Mutating a minibinder against ribosomal protein L16

The target was 50S ribosomal protein L16 from the Parcubacteria group, or possibly one domain of it.

Target sequence: MAFGSFGLKAEEALWVKSKQLEAARKAMTNYIQRGGKIWIRIFPDKPVTQKPPEVTMGAGKGDVAGYVFPVLPGRIIFEMDGVTKEVAKEALKRAAAKLPIRTKFVSR

Starting binder: SKYIKDIYDAAEKVQKKLDKGASEKDLDKASEDWAKAIDKAEKSGEVSEDLMLQININYGRYAMKVAAKRNPAARRRLRRYEERDNQ

Predicted structure:
């Protein structure tokens, strides 16, 4: 972990899609609302480039095709701080339910 | 810097173990060490933001190969999730 006191660590080798990451992020923010700070530690890779600005600019609102971030065991997906350990554990548990991989709650 | 060297050494170990067909346990350990090296570098603040981005992109490229090779059940879980999205 680099930033927060609590985190969610991947335990499997799999791809995380941007929709799954977004759903996980929303689950955490809904639970803690304004009570803490969240860091997203993974970045979706860019899809194979075709002329997307000319085809999709302004027309593909809210849905970006094909971004995934592959993770391996040990990769921190999210970090959290500014809440109690009990709140962080529940928030990250809810986020983990949206991800297609087994994860582990970690704390400083 | 030592942080960059540690990241590349850990990545090389993962690649060597993948090429040799090492056990899942050995690959997982090497993957853990690689992720820890990246975390230490980012925590240090001594590695530029642009270089950290490139390191994370390279991680994703190699991790894609490992994940696809190792985890048929994980591929099945991903496919099932995609099927739900298509409804």
């Amino acid at each position: 972990m680099a930033f927060g006191s609590f985190g969610l660590k991947a335990e499997e080798a799999l791809w995380v899609k941007s929709k799954q990451l977004e759903a996980a992020r929303k689950a955490m923010t809904n639970y803690i609302q304004r009570g803490g700070k969240i860091w997203i530690r993974i970045f979706p890779d860019k899809p194979v480039t075709q002329k997307p600005p000319e085809v999709t600019m302004g027309a593909g609102k809210g849905d970006v095709a094909g971004y995934v971030f592959p993770v391996l065991p040990g990769r921190i997906i999210f970090e959290m701080d500014g809440v109690t350990k009990e709140v962080a554990k529940e928030a990250l548990k809810r986020a983990a339910a949206k991800l297609p991989i087994r994860t582990k709650f970690v704390s400083r | 810097s030592k942080y960059i060297k540690d990241i590349y050494d850990a990545a090389e170990k993962v690649q060597k173990k993948l090429d040799k067909g090492a056990s899942e346990k050995d690959l997982d350990k090497a993957s853990e060490d690689w992720a820890k090296a990246i975390d230490k570098a980012e925590k240090s603040g001594e590695v530029s933001e642009d270089l950290m981005l490139q390191i994370n992109i390279n991680y994703g490229r190699y991790a894609m190969k490992v994940a696809a090779k190792r985890n048929p059940a994980a591929r099945r879980r991903l496919r099932r999730y995609e099927e739900r999205d298509n409804q």

All structures and binding outcomes described here were predicted by computation, and none was measured.

Step 1 changed Y to S at position 59, in the binder's third helix, and predicted association with the target deteriorated sharply. The tyrosine had rested against target F69, L72 and R75 and hydrogen bonded to the L72 backbone. Serine was probably too short to replace those contacts, and the variant could not be placed reliably. The starting design remained the baseline.

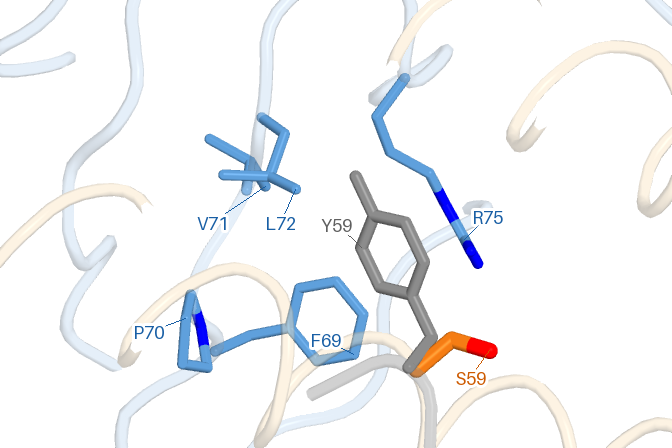
Y to S at position 59, overlaid on the baseline pose, with the old side chain gray, the new one orange, and target residues including F69, L72 and R75 blue. Only one of the repeated predictions is pictured each time, with dashes for its possible hydrogen bonds; a bond that most other predictions lack is treated as absent in the text.

In step 2, the binder carrying K to G at position 43, in the second helix, far outperformed the baseline in predicted binding. The lysine had touched target A2 but held its positive charge near target R108. Glycine only grazed target A2 and F3, and binder L78 lost contact with target W15. Shedding bulk, and perhaps charge repulsion, may explain the gain. This variant became the baseline.

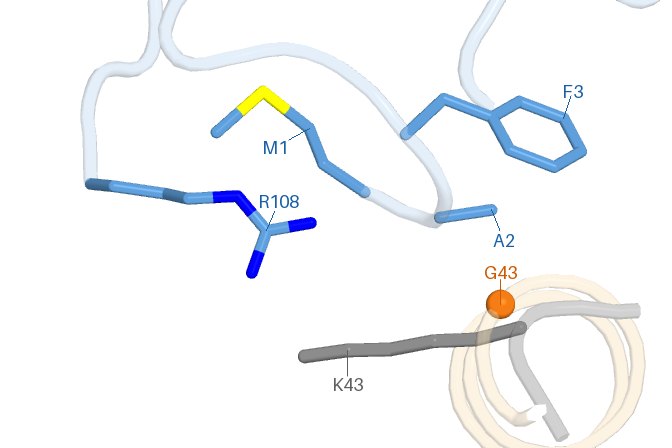
K to G at position 43, with target M1, A2, F3 and R108.

According to the prediction for step 3, N to F at position 56 made the binder much worse at holding the target. This third-helix asparagine had hydrogen bonded to target R75. A phenyl ring cannot replace that bond and needs more room, either of which could explain why no dependable binding arrangement emerged.

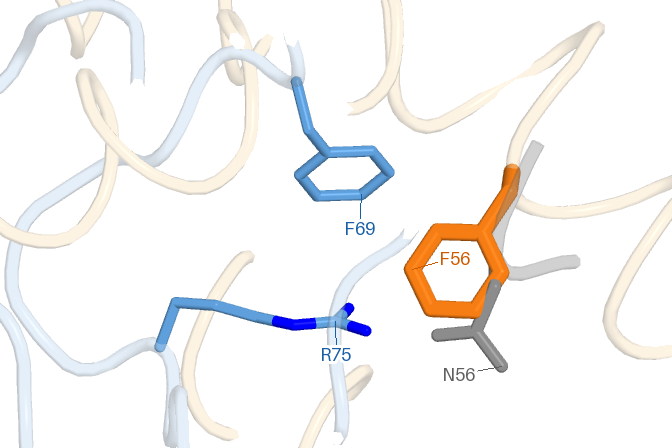
N to F at position 56, overlaid on the baseline pose, with target F69 and R75.

Step 4 tried G to Y at position 43, which the model said likely diminished binding greatly. The tyrosine settled against target A2 and the binder shifted, bringing its L78 against target W15 and its Y81 against target W15 and V68. The added contacts did not compensate, perhaps because the ring had displaced the binder from a better fit. Glycine stayed.

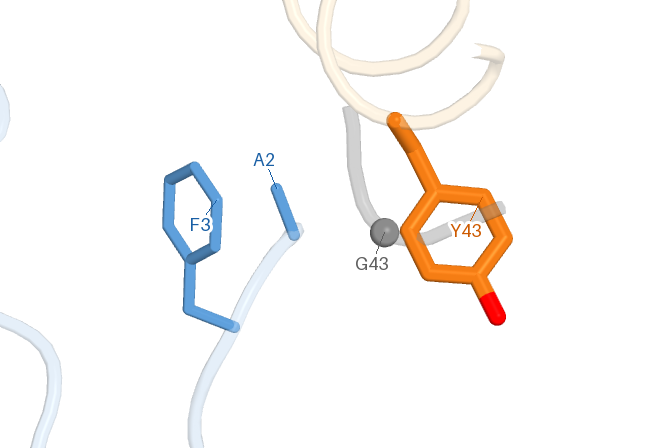
G to Y at position 43, with target A2 and F3.

With E to K at position 32 in step 5, modelled association seemed to deteriorate severely. The glutamate, in the second helix, had lain against target G74 and shared a backbone-to-backbone hydrogen bond with target P73. Lysine has the same backbone atoms, yet the variant's placement was uncertain. Reversing the charge near target K9 was a plausible cause.

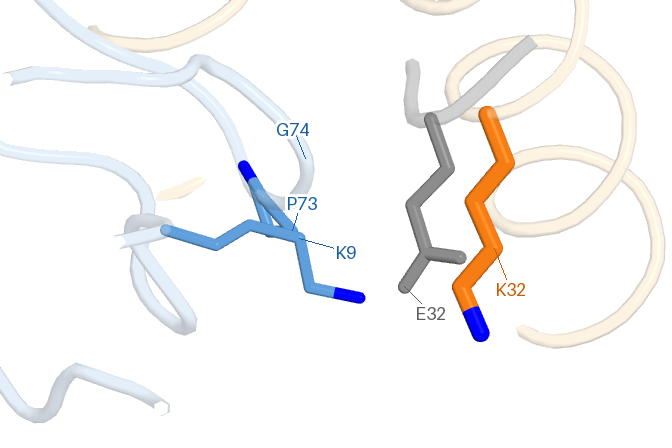
E to K at position 32, overlaid on the baseline pose, with target K9, P73 and G74.

The step 6 binder, carrying I to R at position 38, fell far short of the baseline in predicted binding. This second-helix isoleucine had only brushed target R75. The variant gave no trustworthy complex to inspect, but the new arginine may have repelled target R41 and R75 or disturbed the binder's own packing.

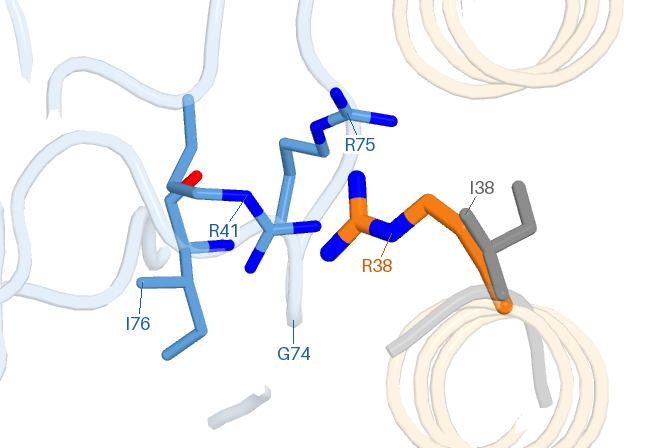
I to R at position 38, overlaid on the baseline pose, with target R41, G74, R75 and I76.

In step 7, Y to F at position 59 was predicted to make the binder much worse at holding the target. Phenylalanine kept the contacts with target F69 and R75 and added packing against target L72, while binder S31 gained a hydrogen bond to the backbone of target P73. However, the tyrosine's hydrogen bond to the target L72 backbone disappeared. Since the two side chains differ only by a hydroxyl, that bond probably mattered a great deal.

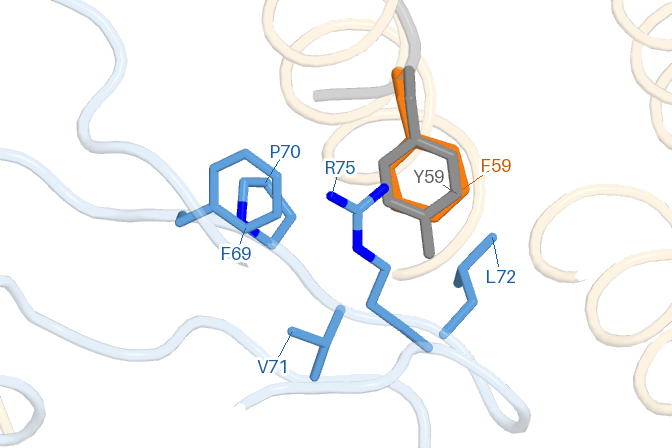
Y to F at position 59, with target F69, L72 and R75.

From what the model said in step 8, Y to D at position 59 likely weakened binding by a wide margin, leaving no clear docking position. Aspartate might seem a partner for target R75, but it lacked the ring that had covered target F69 and R75, and probably the reach to the target L72 backbone.

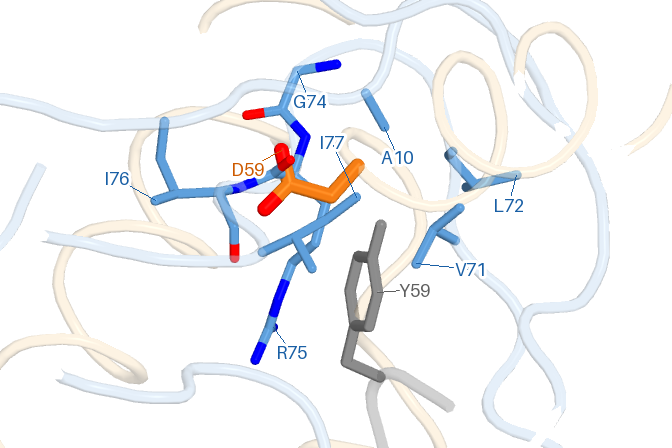
Y to D at position 59, overlaid on the baseline pose, with target V71, L72, G74 and R75.

With S to I at position 31 in step 9, computed association dropped steeply. The small serine, in the second helix, had sat against target L72. Isoleucine often pairs well with leucine, but here the binder found no convincing placement, suggesting too little room for a branched side chain.

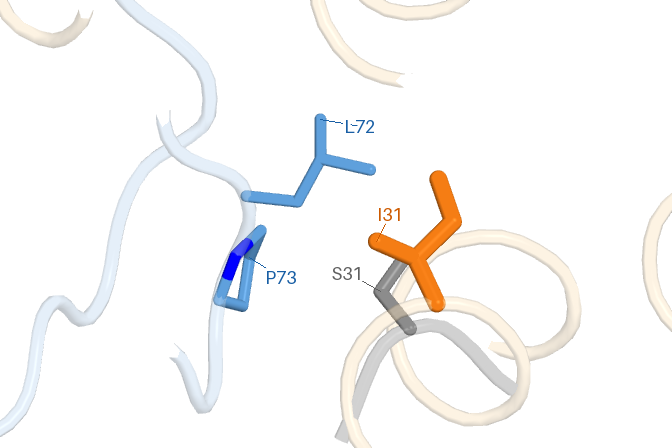
S to I at position 31, overlaid on the baseline pose, with target L72 and P73.

Step 10 produced a binder with A to L at position 35, which greatly underperformed the baseline in modelled binding. The alanine had contacted target G74, where the absence of a side chain allows a close approach. Leucine probably held the second helix away from this loop, although the resulting complex was too uncertain to show it.

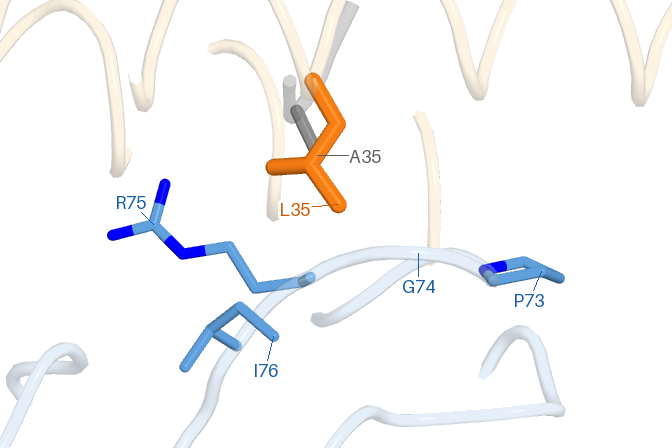
A to L at position 35, overlaid on the baseline pose, with target P73, G74, R75 and I76.

The prediction for step 11 was that Y to M at position 59 left the binder far less able to hold the target. No reliable arrangement was found. Methionine is hydrophobic and flexible, but offered neither a flat ring for target F69 and R75 nor a hydroxyl for the target L72 backbone. Alongside serine, phenylalanine and aspartate, it suggested that this site needed a hydroxyl held out on a ring.

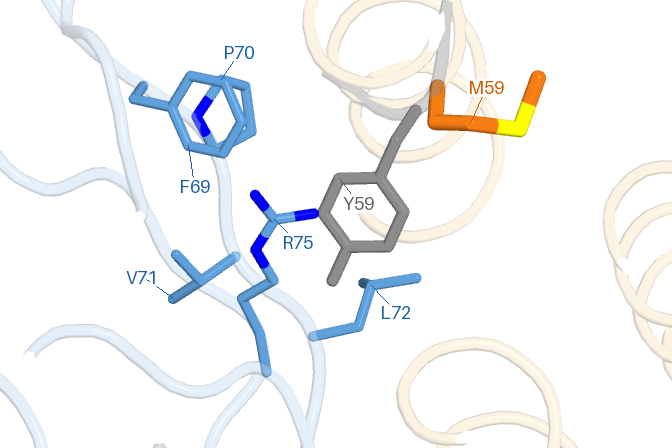
Y to M at position 59, overlaid on the baseline pose, with target F69, L72 and R75.

In step 12, the model indicated that E to R at position 32 likely diminished binding. The binder shifted, keeping the backbone bond to target P73 and the contact with target G74. Arginine added packing against target P73 and a salt bridge to target E11, but brought its positive charge close to target K9. The bridge may have made the loss milder than with lysine, yet glutamate still fared better and was retained.

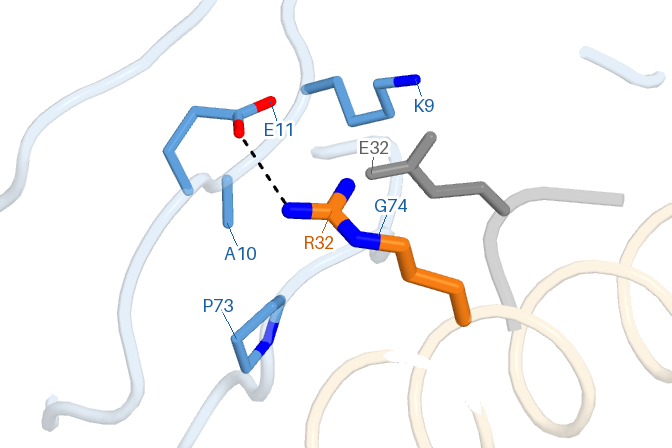
E to R at position 32, with target K9, E11, P73 and G74.

With M to W at position 64 in step 13, predicted association became much poorer. This third-helix methionine had fitted against target W15, K46 and P70. A flexible chain can adapt to such an uneven surface, whereas the large, rigid tryptophan probably could not, and the binder's position was left unresolved.

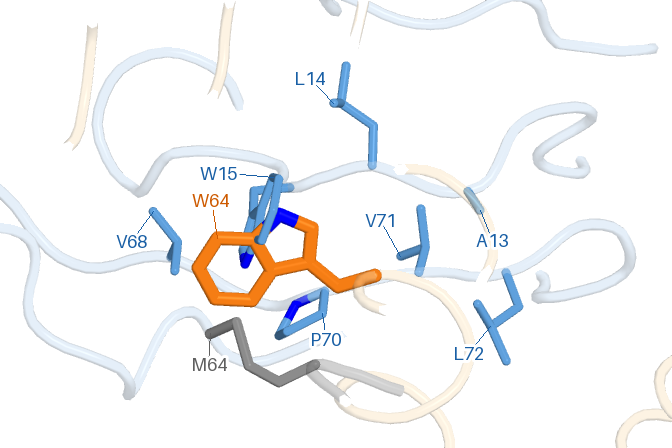
M to W at position 64, overlaid on the baseline pose, with target L14, W15, V68 and P70.

Carrying D to L at position 39, the step 14 binder trailed far behind the baseline in computed binding. The second-helix aspartate had touched target M1, hydrogen bonded to its backbone and formed a salt bridge with target R41. Leucine removed a possible repulsion from target E79 but could make neither polar interaction, apparently the greater cost. The model could not settle on a complex.

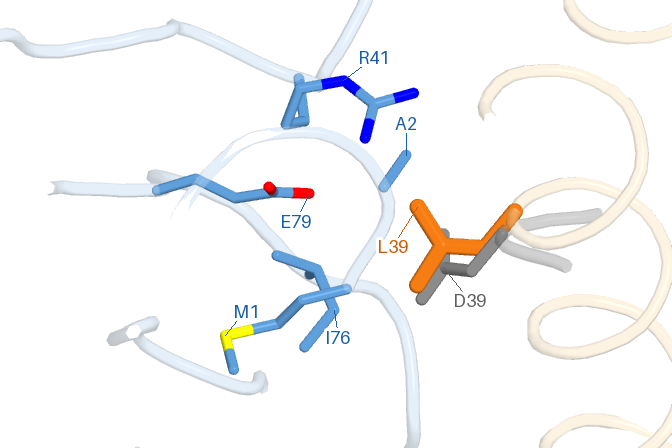
D to L at position 39, with target M1, R41 and E79.

According to the prediction for step 15, S to K at position 31 greatly loosened the binder's hold on the target. The serine's contact with target L72 gave way to an uncertain placement. Since hydrophobic isoleucine and charged lysine had fared alike, size seemed the likeliest shared problem.

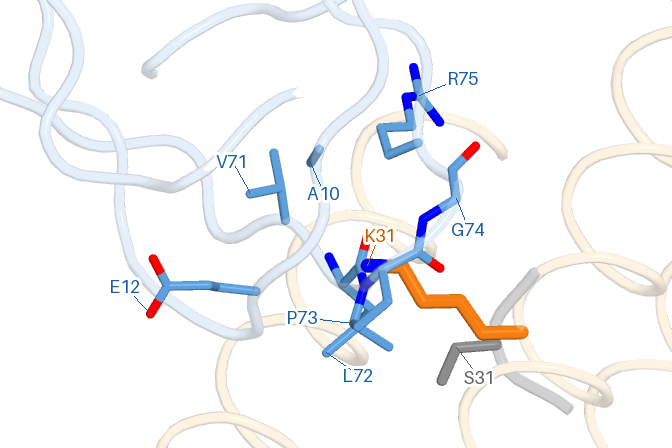
S to K at position 31, overlaid on the baseline pose, with target E12, L72 and P73.

Step 16 tried W to Y at position 34, in the second helix, which the model said likely enhanced binding. The tryptophan had leaned on target L72, whereas the tyrosine made no consistent contact with the target. Elsewhere, binder Y59 gained packing against target L72, and binder A63 against target V71. The smaller ring may therefore have helped indirectly, letting the third helix sit more snugly. This variant, still carrying G43, became the baseline.

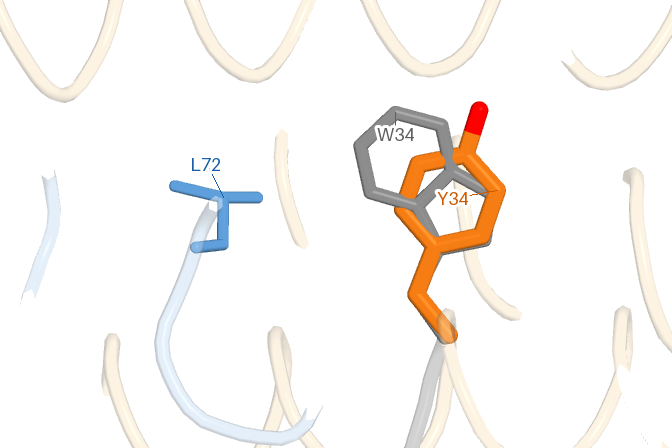
W to Y at position 34, with target L72.

With G to D at position 60 in step 17, modelled association seemed to worsen drastically. The glycine, in the third helix, had only skimmed target K46 and P70. Aspartate could in principle pair with that lysine, but no credible complex formed. The gap may have been too tight for a side chain, especially a charged one that is costly to bury.

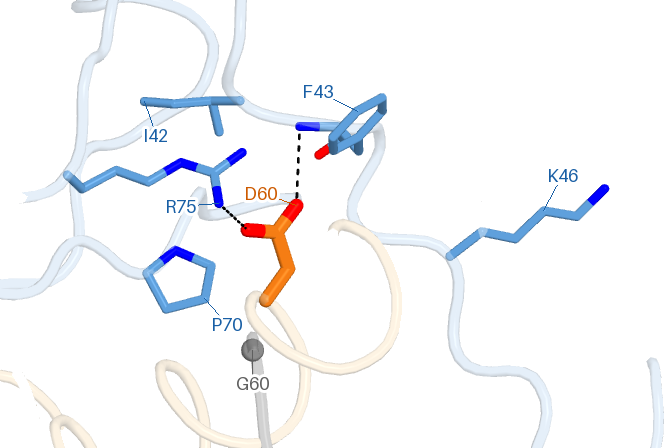
G to D at position 60, with target F43, K46, P70 and R75.

In step 18, the binder carrying G to F at position 43 performed far below the baseline in predicted binding. Where glycine had lightly touched target A2 and F3, phenylalanine pressed against target A2 and R108, and the binder moved. Its E42 and Y81 gained contacts with target A2 and V68, respectively, and its E32 left the like-charged target E11. However, binder Y59 lost contact with target F69, and binder R77 approached the positive target K17. As with tyrosine, bulk here appeared to unsettle the wider interface, and glycine was kept.

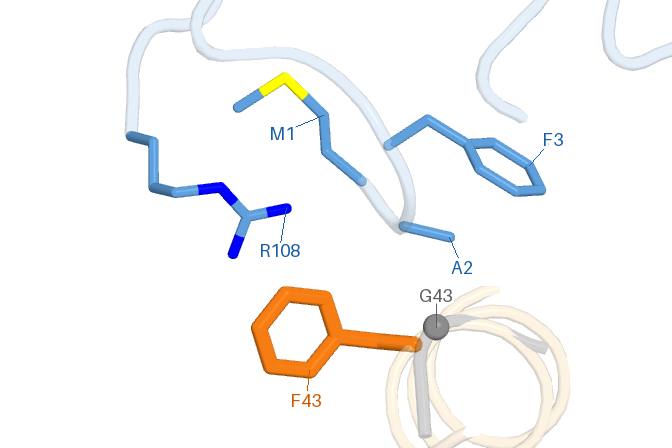
G to F at position 43, with target M1, A2, F3 and R108.

The best design came from step 16 and combined K to G at position 43 with W to Y at position 34. It was predicted to bind far better than the starting design, with a confidently modelled interface.

Final binder: SKYIKDIYDAAEKVQKKLDKGASEKDLDKASEDYAKAIDKAEGSGEVSEDLMLQININYGRYAMKVAAKRNPAARRRLRRYEERDNQ

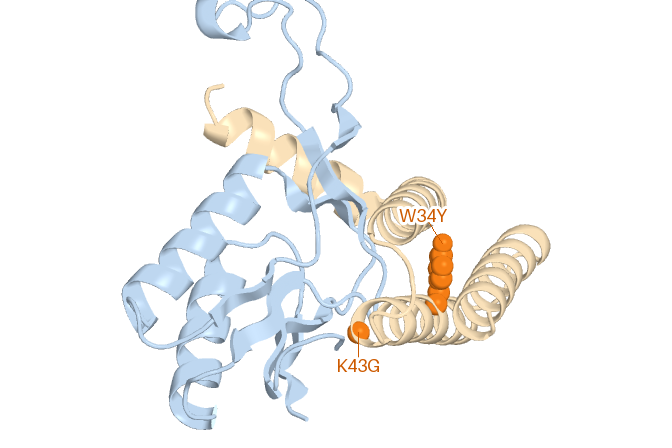
The whole final complex, with the target pale blue, the binder pale orange, and the mutated positions 34 and 43 as orange spheres.

Overall, the predictions favored a binder whose second and third helices fitted closely around the target stretch from F69 to R75. Binder position 59 called for tyrosine, apparently for both its ring and its hydrogen bond. Small residues suited the close approaches at binder S31, A35 and G60, while flexible M64 suited the surface of target K46 and P70. Two positions with little direct contact benefited from smaller residues, glycine at 43 and tyrosine in place of tryptophan at 34.

The favored polar contacts joined binder D39 to target M1 and R41, binder N56 to target R75, and binder E32 to target K9 and the P73 backbone. Binder E42 also formed a salt bridge with target R41, and the fourth helix contacted the region around target W15, though neither was tested by mutation. The predictions argued against bulk at binder positions 31, 35, 43 and 64, positive charge at 32 and 38, aspartate at 60, and hydrophobic replacements that removed the hydrogen bonds at 39, 56 and 59.